Substitutions in a nanobody against a bacterial stress-response A/B barrel protein

The target, a bacterial stress-response A/B barrel domain-containing protein: MTHNVFFWLKDNQNIKLFESEAIKLTLIDSVDRGTLGKTALTPEREVTDKSFTYHLSLSFSNIDAHNAYQDDSIHKDFVSKCKDMWERVIVYDTEDII

The starting binder, a 120-residue nanobody: QWQLVESGGGLVQAGGSLRLSCTASGFIFSLLIIGWYRQTAGNEREWVALILPNGRAIYADSVKGRFTISRDNAKNTVYLQMNSLKPEDTAVYYCTAYDMRPGRPKKQYWGQGTPVTVSS

The two are predicted to dock like this:
């Protein structure tokens, strides 16, 4: 399964701190593979939403690994340090068909 | 066949400095995320510092401003400069590496540890 999180940060935030703490999430033991990205320079299209600041993408072997990630102290520490930095967050969890 | 070998630990008085080294072999060193965790007796290993392939460093809050991590890709070596040491920094320091090669689950490797004692 893939855990996709889109963050909209407030203005004038310490982006170096946010990026450092979010990178630590990709290194949590139960995460198979993780990336932290920004909006890409693709052409503007009707279906393109470039308003988000960061995309966190985490893959897990199963739902138990996802739940272990949610309970990890590094994840709790990230929320404690960073939740006041964003004005909006959206999560899209997906299960692979292929 | 792979190795992570730590050195530079020892006894130092509070306020002093130490420089830890970790030499990696059996890896594509330039592709590693590498750095240190530490462990006190009876506790879990805690994050200290990591350095990304591009040279960006990530620190635990408890060491920011006092510790500096750096890497030398030519020597397959990562360094931890520890300044303004406190008795609370007393621990076994473990070199660790993450193999982040694309198309694979990440894998973490550990060294054997180097003891650091900071006396008051």
């Amino acid at each position: 399964m893939t855990h996709n999180v889109f963050f909209w940060l407030k203005d004038n935030q310490n982006i170096k701190l946010f990026e450092s703490e979010a990178i630590k999430l990709t290194l949590i033991d139960s995460v198979d593979r993780g990336t932290l990205g920004k909006t890409a320079l693709t052409p503007e299209r009707e279906v393109t939403d470039k308003s988000f600041t960061y995309h966190l993408s985490l893959s897990f072997s199963n739902i138990d690994a996802h739940n272990a990630y949610q309970d990890d102290s590094i994840h709790k520490d990230f929320v404690s340090k960073c939740k006041d930095m964003w004005e909006r967050v959206i999560v899209y969890d997906t299960e692979d068909i292929i | 066949q792979w190795q992570l070998v730590e050195s530079g630990g020892g006894l130092v008085q509070a306020g002093g400095s130490l420089r830890l080294s970790c030499t990696a072999s059996g890896f594509i060193f330039s592709l590693l995320i590498i750095g240190w965790y530490r462990q006190t007796a009876g506790n879990e290993r805690e994050w200290v510092a990591l350095i990304l392939p591009n040279g960006r460093a990530i620190y635990a809050d408890s060491v920011k401003g006092r510790f500096t991590i750096s890497r030398d890709n030519a020597k397959n070596t990562v360094y931890l400069q520890m300044n303004s040491l406190k008795p609370e920094d007393t621990a076994v320091y473990y070199c660790t590496a993450y193999d982040m090669r694309p198309g694979r689950p990440k894998k973490q490797y550990w060294g054997q540890g180097t003891p650091v004692t900071v006396s008051s």

The site spans a target helix carrying the hydrophobic I23 and L27, the loop after it, and a strand that includes D32 and R33. The binder's CDR2 loop lies against the helix, while its CDR3 loop reaches L27 and hydrogen-bonds to the target's loop and strand. Residues are numbered sequentially along each chain, with no antibody numbering scheme.

All structures and binding effects here are computed and would need confirming by experiment. Each trial modifies the current lead, initially the starting design, and is compared with it.

Trial 1 makes L52→M + K106→I, and predicted affinity falls sharply. In the current lead, binder L52 rests against target I23, while K106 lies on target L27 and hydrogen-bonds to the backbone of I28, V31 and D32. The variant cannot be placed reliably. Isoleucine has no amine to offer backbone carbonyls, a plausible cost, though either substitution could be responsible.

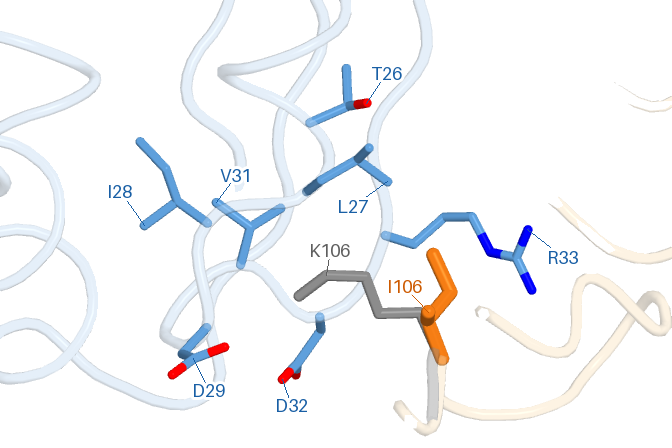
K106→I overlaid on the earlier pose near target L27, I28, V31 and D32, with the old side chain gray, the new one orange and target residues blue. In every panel, a dashed line is a polar contact in that particular model; some don't hold up in repeat predictions, and the text doesn't count them.

Trial 2, I33→M + K106→S, is predicted to be strongly deleterious. Both original residues, I33 in CDR1 and K106 in CDR3, touch target L27, and the variant has no dependable binding geometry. Serine is probably too short to cover that leucine and reach the loop beyond, but its effect cannot be separated from the methionine's.

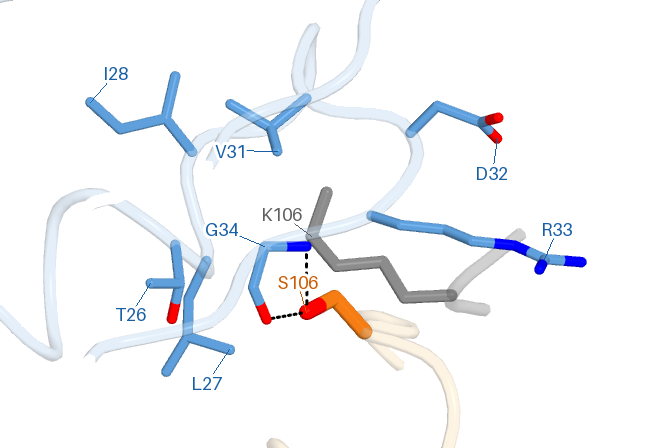
K106→S beside target L27, I28, V31 and D32.

With A57→T in trial 3, predicted affinity is essentially unchanged. This CDR2 alanine makes no consistent contact. Threonine just brushes target S20, while binder L52 loses its contact with target I23. The small changes may offset each other, and the substitution is not kept.

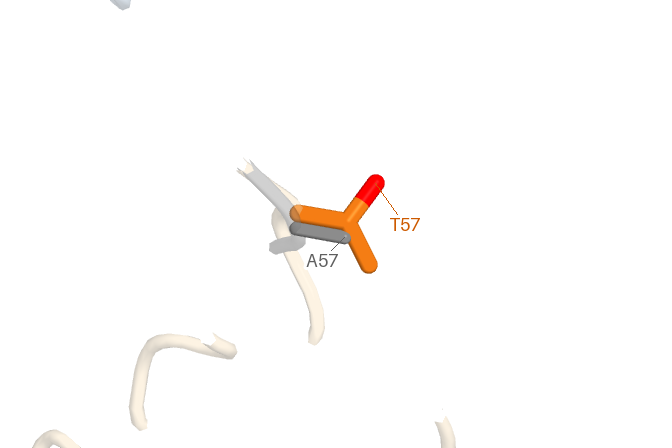
A57→T, with no target residue near enough to draw.

Trial 4 combines Y98→L + R104→Y, and predicted affinity decreases greatly. In CDR3, Y98 sits against target L27 and the backbone of R104 hydrogen-bonds to target R33. The new contacts are uncertain. Losing a broad aromatic surface beside L27 could matter, as could fitting a rigid ring into the loop at 104.

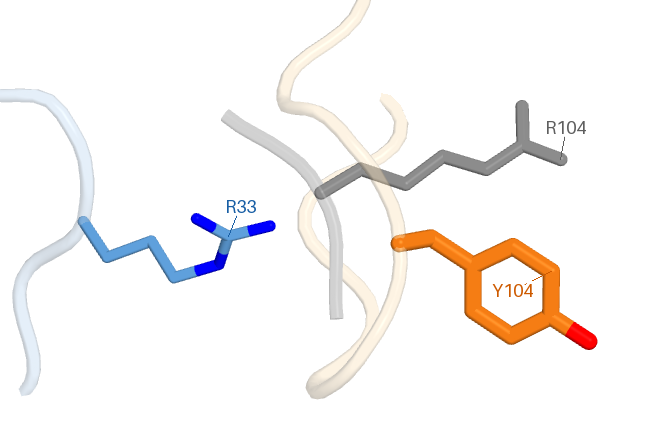
R104→Y next to target R33.

In trial 5, I33→M alone is predicted to be strongly deleterious. Binder I33 touches target L27, and no trustworthy arrangement emerges with methionine. Both side chains are hydrophobic, so isoleucine's compact, branched shape may be what counts. This substitution could also account for trial 2 without any contribution from K106→S.

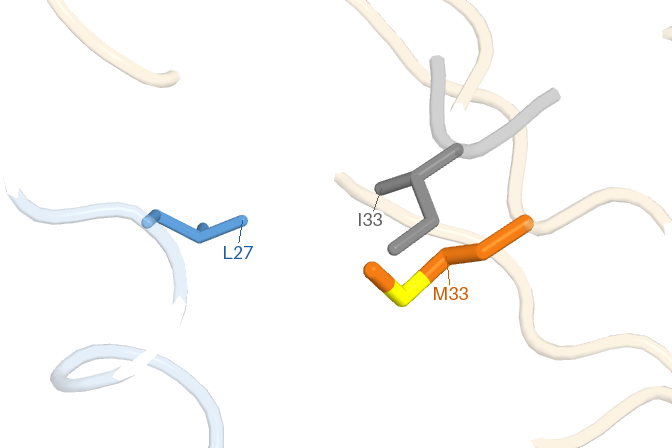
I33→M beside target L27.

Trial 6 shortens two CDR2 side chains with L50→V + L52→V, and predicted affinity falls. Binder L50 grazes target L27 and L52 meets target I23, but where the valines would sit is unresolved. Valine keeps the hydrophobic character with one carbon less, suggesting that reach toward the helix matters at one or both positions.

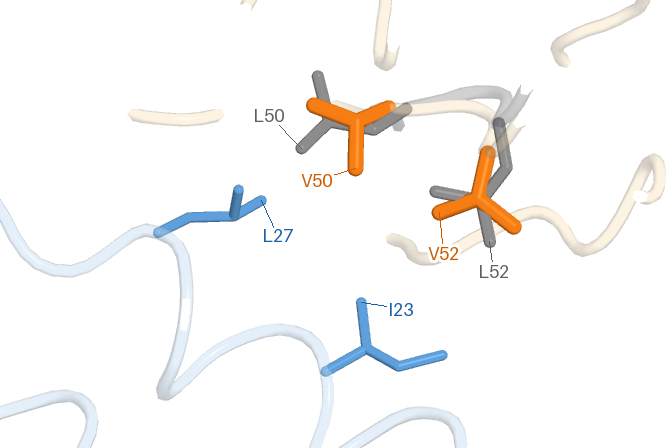
L50→V + L52→V with target I23 and L27.

After P105→G in trial 7, predicted affinity falls steeply. This CDR3 proline only skims target D32, so direct contact hardly explains the loss, and the variant's placement is unclear. Glycine allows far more backbone freedom and may loosen the loop that positions binder K106.

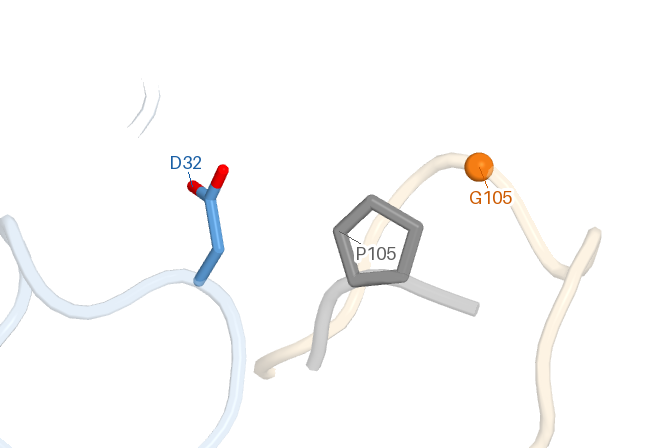
P105→G overlaid on the earlier pose near target D32.

Trial 8, R101→A + P105→N, is predicted to be highly deleterious. Binder R101 hydrogen-bonds through its backbone to target R33, and P105 lies at the edge of target D32. The variant yields no reliable complex. Alanine could in principle keep a backbone bond, so a change in loop shape is one possible cause, with neither substitution singled out.

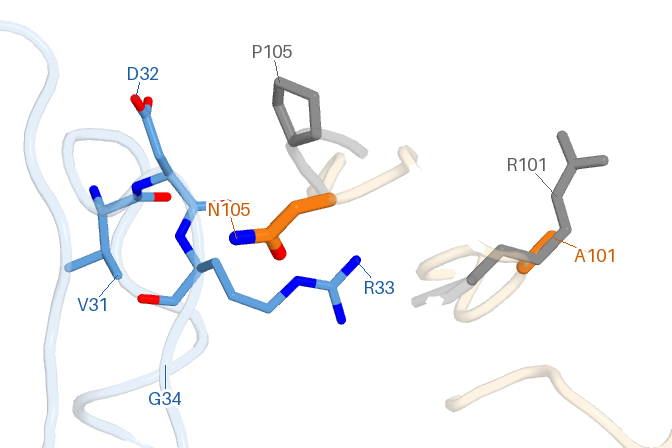
R101→A + P105→N overlaid on the earlier pose along target V31, D32, R33 and G34.

Trial 9 makes R104→Q, and predicted affinity rises. The backbone hydrogen bond from binder R104 to target R33 gives way to a slight touch, so the contacts do not explain the gain. Removing a positive charge near the target's arginine may ease repulsion, although the uncharged tyrosine did not rescue the pair in trial 4. This variant becomes the current lead.

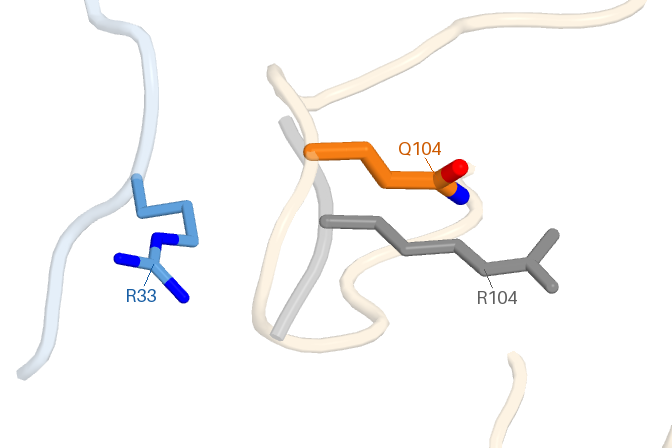
R104→Q next to target R33.

With Y98→N + M100→H in trial 10, predicted affinity decreases sharply. In the current lead, binder Y98 covers target L27 and M100 lightly touches target R33 and G34. Neither replacement can be located with confidence. Both make CDR3 more polar near a hydrophobic patch, and Y98 is lost as in trial 4, though again with a second substitution.

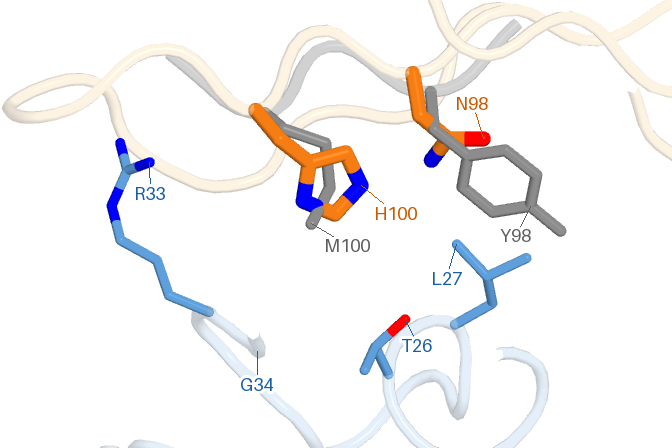
Y98→N + M100→H near target T26, L27, R33 and G34.

Trial 11, I34→M + Q108→K, is predicted to be beneficial. Position 34 in CDR1 has no lasting target contact before or after. Binder Q108 has none either, but lysine at this CDR3 position forms a salt bridge with D29 in the target's loop. Binder L50 and M100 also settle against target L27. The new charge pair is the most direct explanation, though M34 might help from within the nanobody. Both substitutions are carried forward.

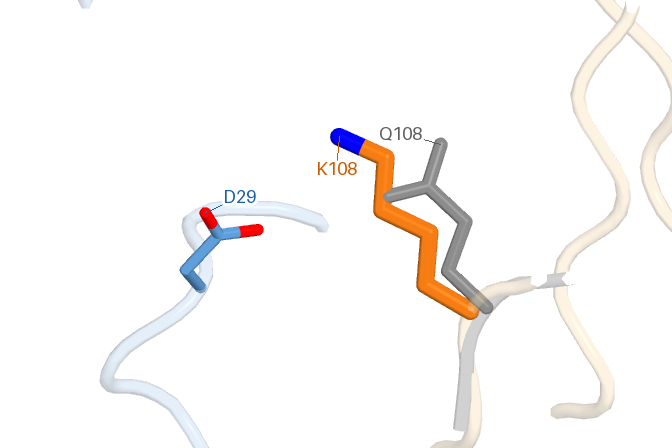
Q108→K beside target D29.

Trial 12 introduces R56→M + P105→N, and predicted affinity increases. In CDR2, R56 forms a salt bridge with target E19 and hydrogen-bonds to S20 and the backbone of K16. Methionine trades these for close packing along E19, S20 and I23. Exposed polar bonds compete with water, so that trade may be worthwhile.

In CDR3, N105 replaces proline's glancing contacts by fitting against target D32 and hydrogen-bonding to R33, and binder M100 gains contact with target T26. The credit cannot be divided, and both substitutions join the current lead. Proline is evidently dispensable here, so the loss in trial 8 may reflect R101→A or the different surrounding sequence.

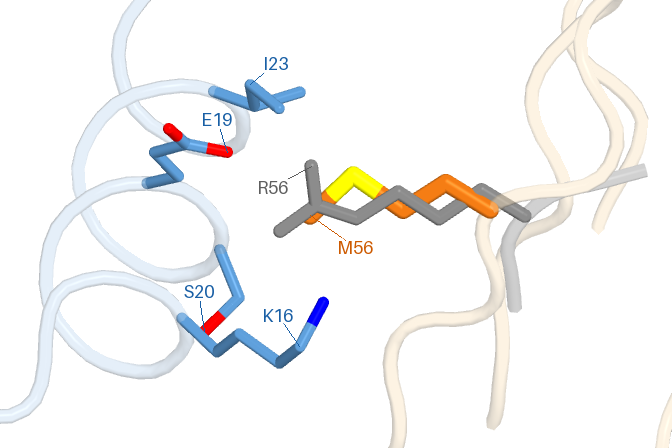
R56→M along target K16, E19, S20 and I23.

Trial 13, L50→E + Q104→E, is predicted to be severely deleterious. In the current lead, binder L50 leans on target L27 and the backbone of Q104 hydrogen-bonds to target R33. The variant has no well-defined position. Burying a carboxylate against leucine is probably costly, and any attraction between E104 and target R33 is not enough to rescue the pair.

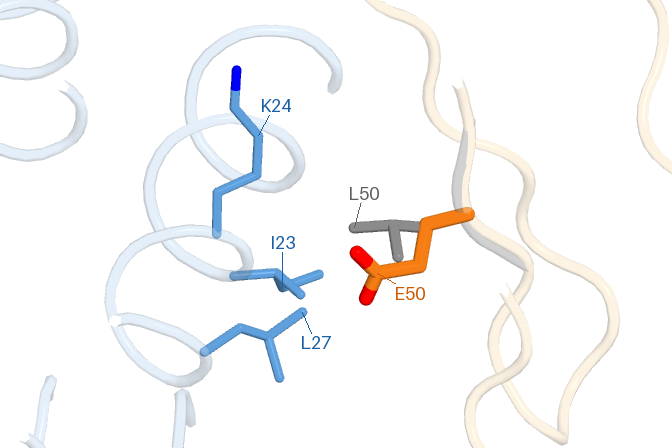
L50→E overlaid on the earlier pose near target I23, K24 and L27.

In trial 14, L31→I is predicted to be neutral. Neither side chain at this CDR1 position makes a persistent target contact, which fits a conservative swap outside the interface. The current lead keeps L31.

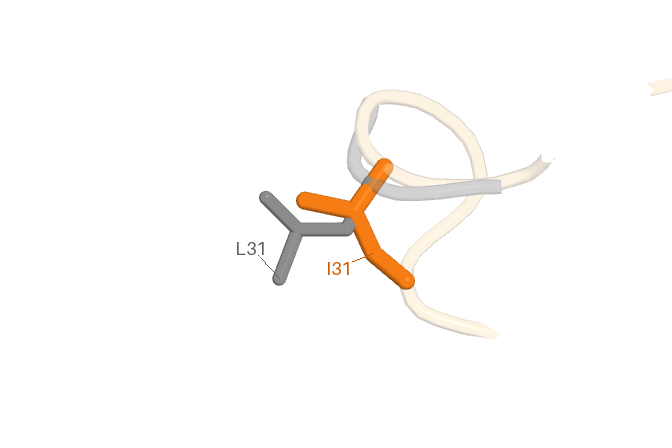
L31→I, with no target residue within drawing range.

Trial 15 pairs I33→Y + G103→A, and predicted affinity falls a long way. The faint contacts of binder I33 with target L27 and binder G103 with target R33 disappear. Binder M100 leaves target T26 and L27, and Q104 loses its backbone bond to R33. Binder K106 gains a hydrogen bond to the backbone of target T26, but framework D61 comes close to the like-charged target E21. Added bulk at either position seems to shift the wider interface.

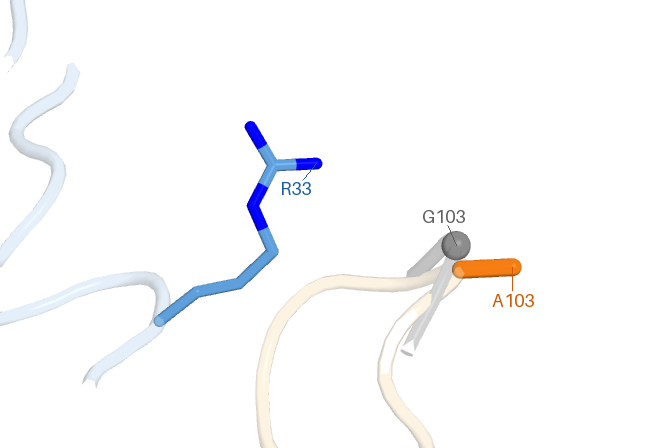
G103→A next to target R33.

With I58→W in trial 16, predicted affinity decreases greatly. I58 in CDR2 nestles among target S20, I23 and K24, on neighbouring turns of the helix. The variant gives no convincing bound structure, and the likeliest reading is that tryptophan is too large for this space.

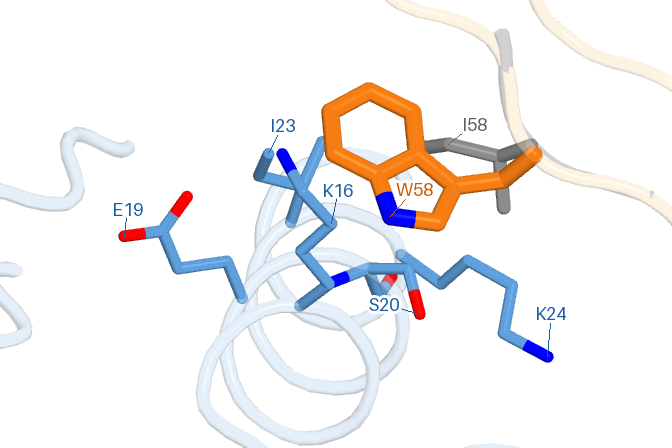
I58→W overlaid on the earlier pose against target S20, I23 and K24.

Trial 17, G103→E + N105→R, is predicted to be strongly deleterious. Binder G103 grazes target R33, while N105 contacts D32 and hydrogen-bonds to R33. The replacements' contacts cannot be established. Arginine may be repelled by R33 despite the neighbouring D32, and glutamate may disfavor a turn that glycine allows.

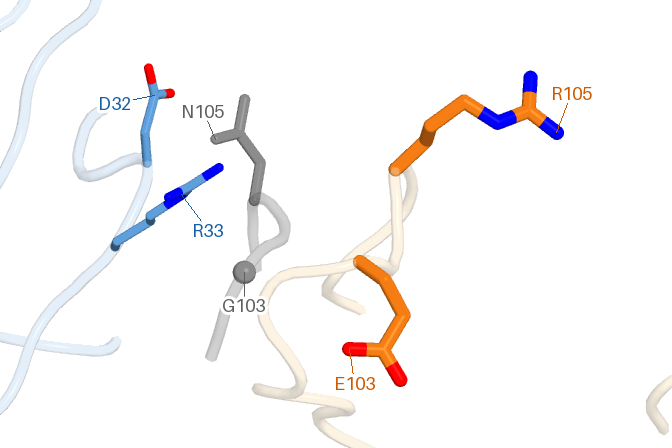
G103→E + N105→R overlaid on the earlier pose near target D32 and R33.

Trial 18 makes I58→W + G103→W, and predicted affinity falls sharply. Large rings replace both the isoleucine fitted to the target helix and the glycine beside target R33, leaving the binding mode undetermined. Since I58→W alone carries a large penalty, this says little about position 103.

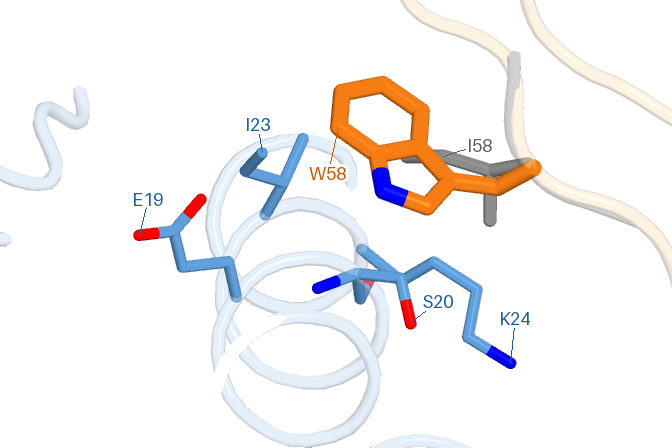
I58→W overlaid on the earlier pose beside target E19, S20, I23 and K24.

Trial 19 restores two starting residues with N105→P + K108→Q, and predicted affinity decreases. Proline keeps only marginal contact with target D32 and R33, glutamine merely brushes target D29 in place of the salt bridge, and binder M100 loses target T26. Because M34 and M56 remain, the result supports a contribution from N105, K108 or both. The current lead stands.

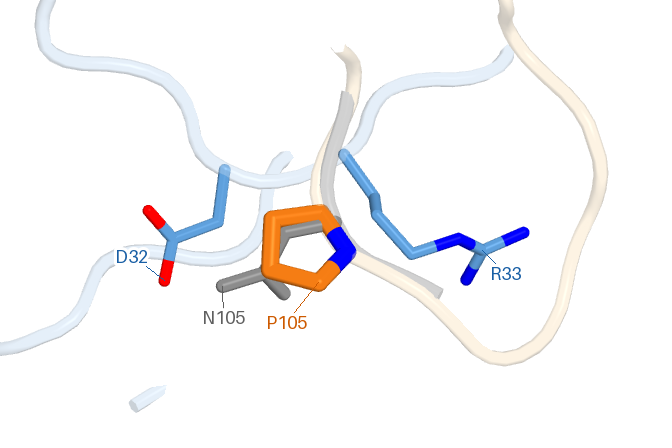
N105→P beside target D32 and R33.

The best design is the one from trial 12, carrying I34→M + R56→M + R104→Q + P105→N + Q108→K. Its predicted affinity is far above that of the starting design, and confidence in its modelled interface is moderate.

Its sequence: QWQLVESGGGLVQAGGSLRLSCTASGFIFSLLIMGWYRQTAGNEREWVALILPNGMAIYADSVKGRFTISRDNAKNTVYLQMNSLKPEDTAVYYCTAYDMRPGQNKKKYWGQGTPVTVSS

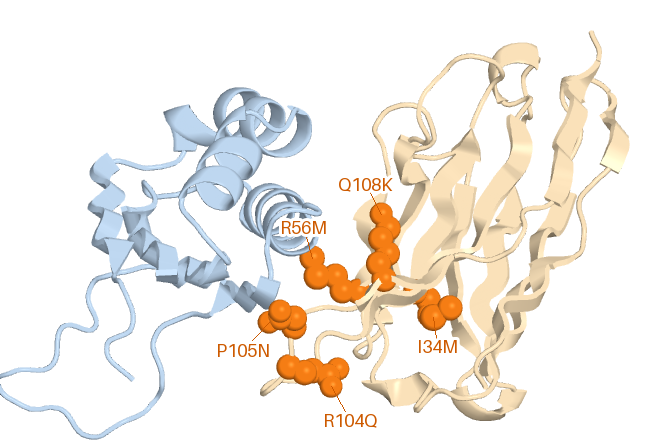
The final complex, with the target pale blue, the binder pale orange and the side chains that differ from the start as orange spheres.

Against this target, the predictions favor closely fitted hydrophobic side chains over the helix. Binder L52, M56 and I58 surround target I23, while L50, Y98, M100 and K106 gather around target L27. In the binder's framework, W47 lies against target K24 and D61 pairs with target K81.

Along the target's loop and strand, they favor polar partners: lysine at binder position 106 for the backbone of I28, V31 and D32, lysine at 108 for D29, and uncharged amides at 104 and 105 beside R33. Of the retained substitutions, only R104→Q is tested alone, so the other preferences are less certain.

The predictions argue most clearly against tryptophan at binder position 58, methionine at 33 and glycine at 105. Paired substitutions also caution against shortening the CDR2 leucines, putting charge or polarity against target L27, replacing binder Y98, R101 or K106, and enlarging G103. They favor side chains that match the helix in shape as well as hydrophobicity, and a CDR3 loop that keeps its hydrogen bonds to the strand.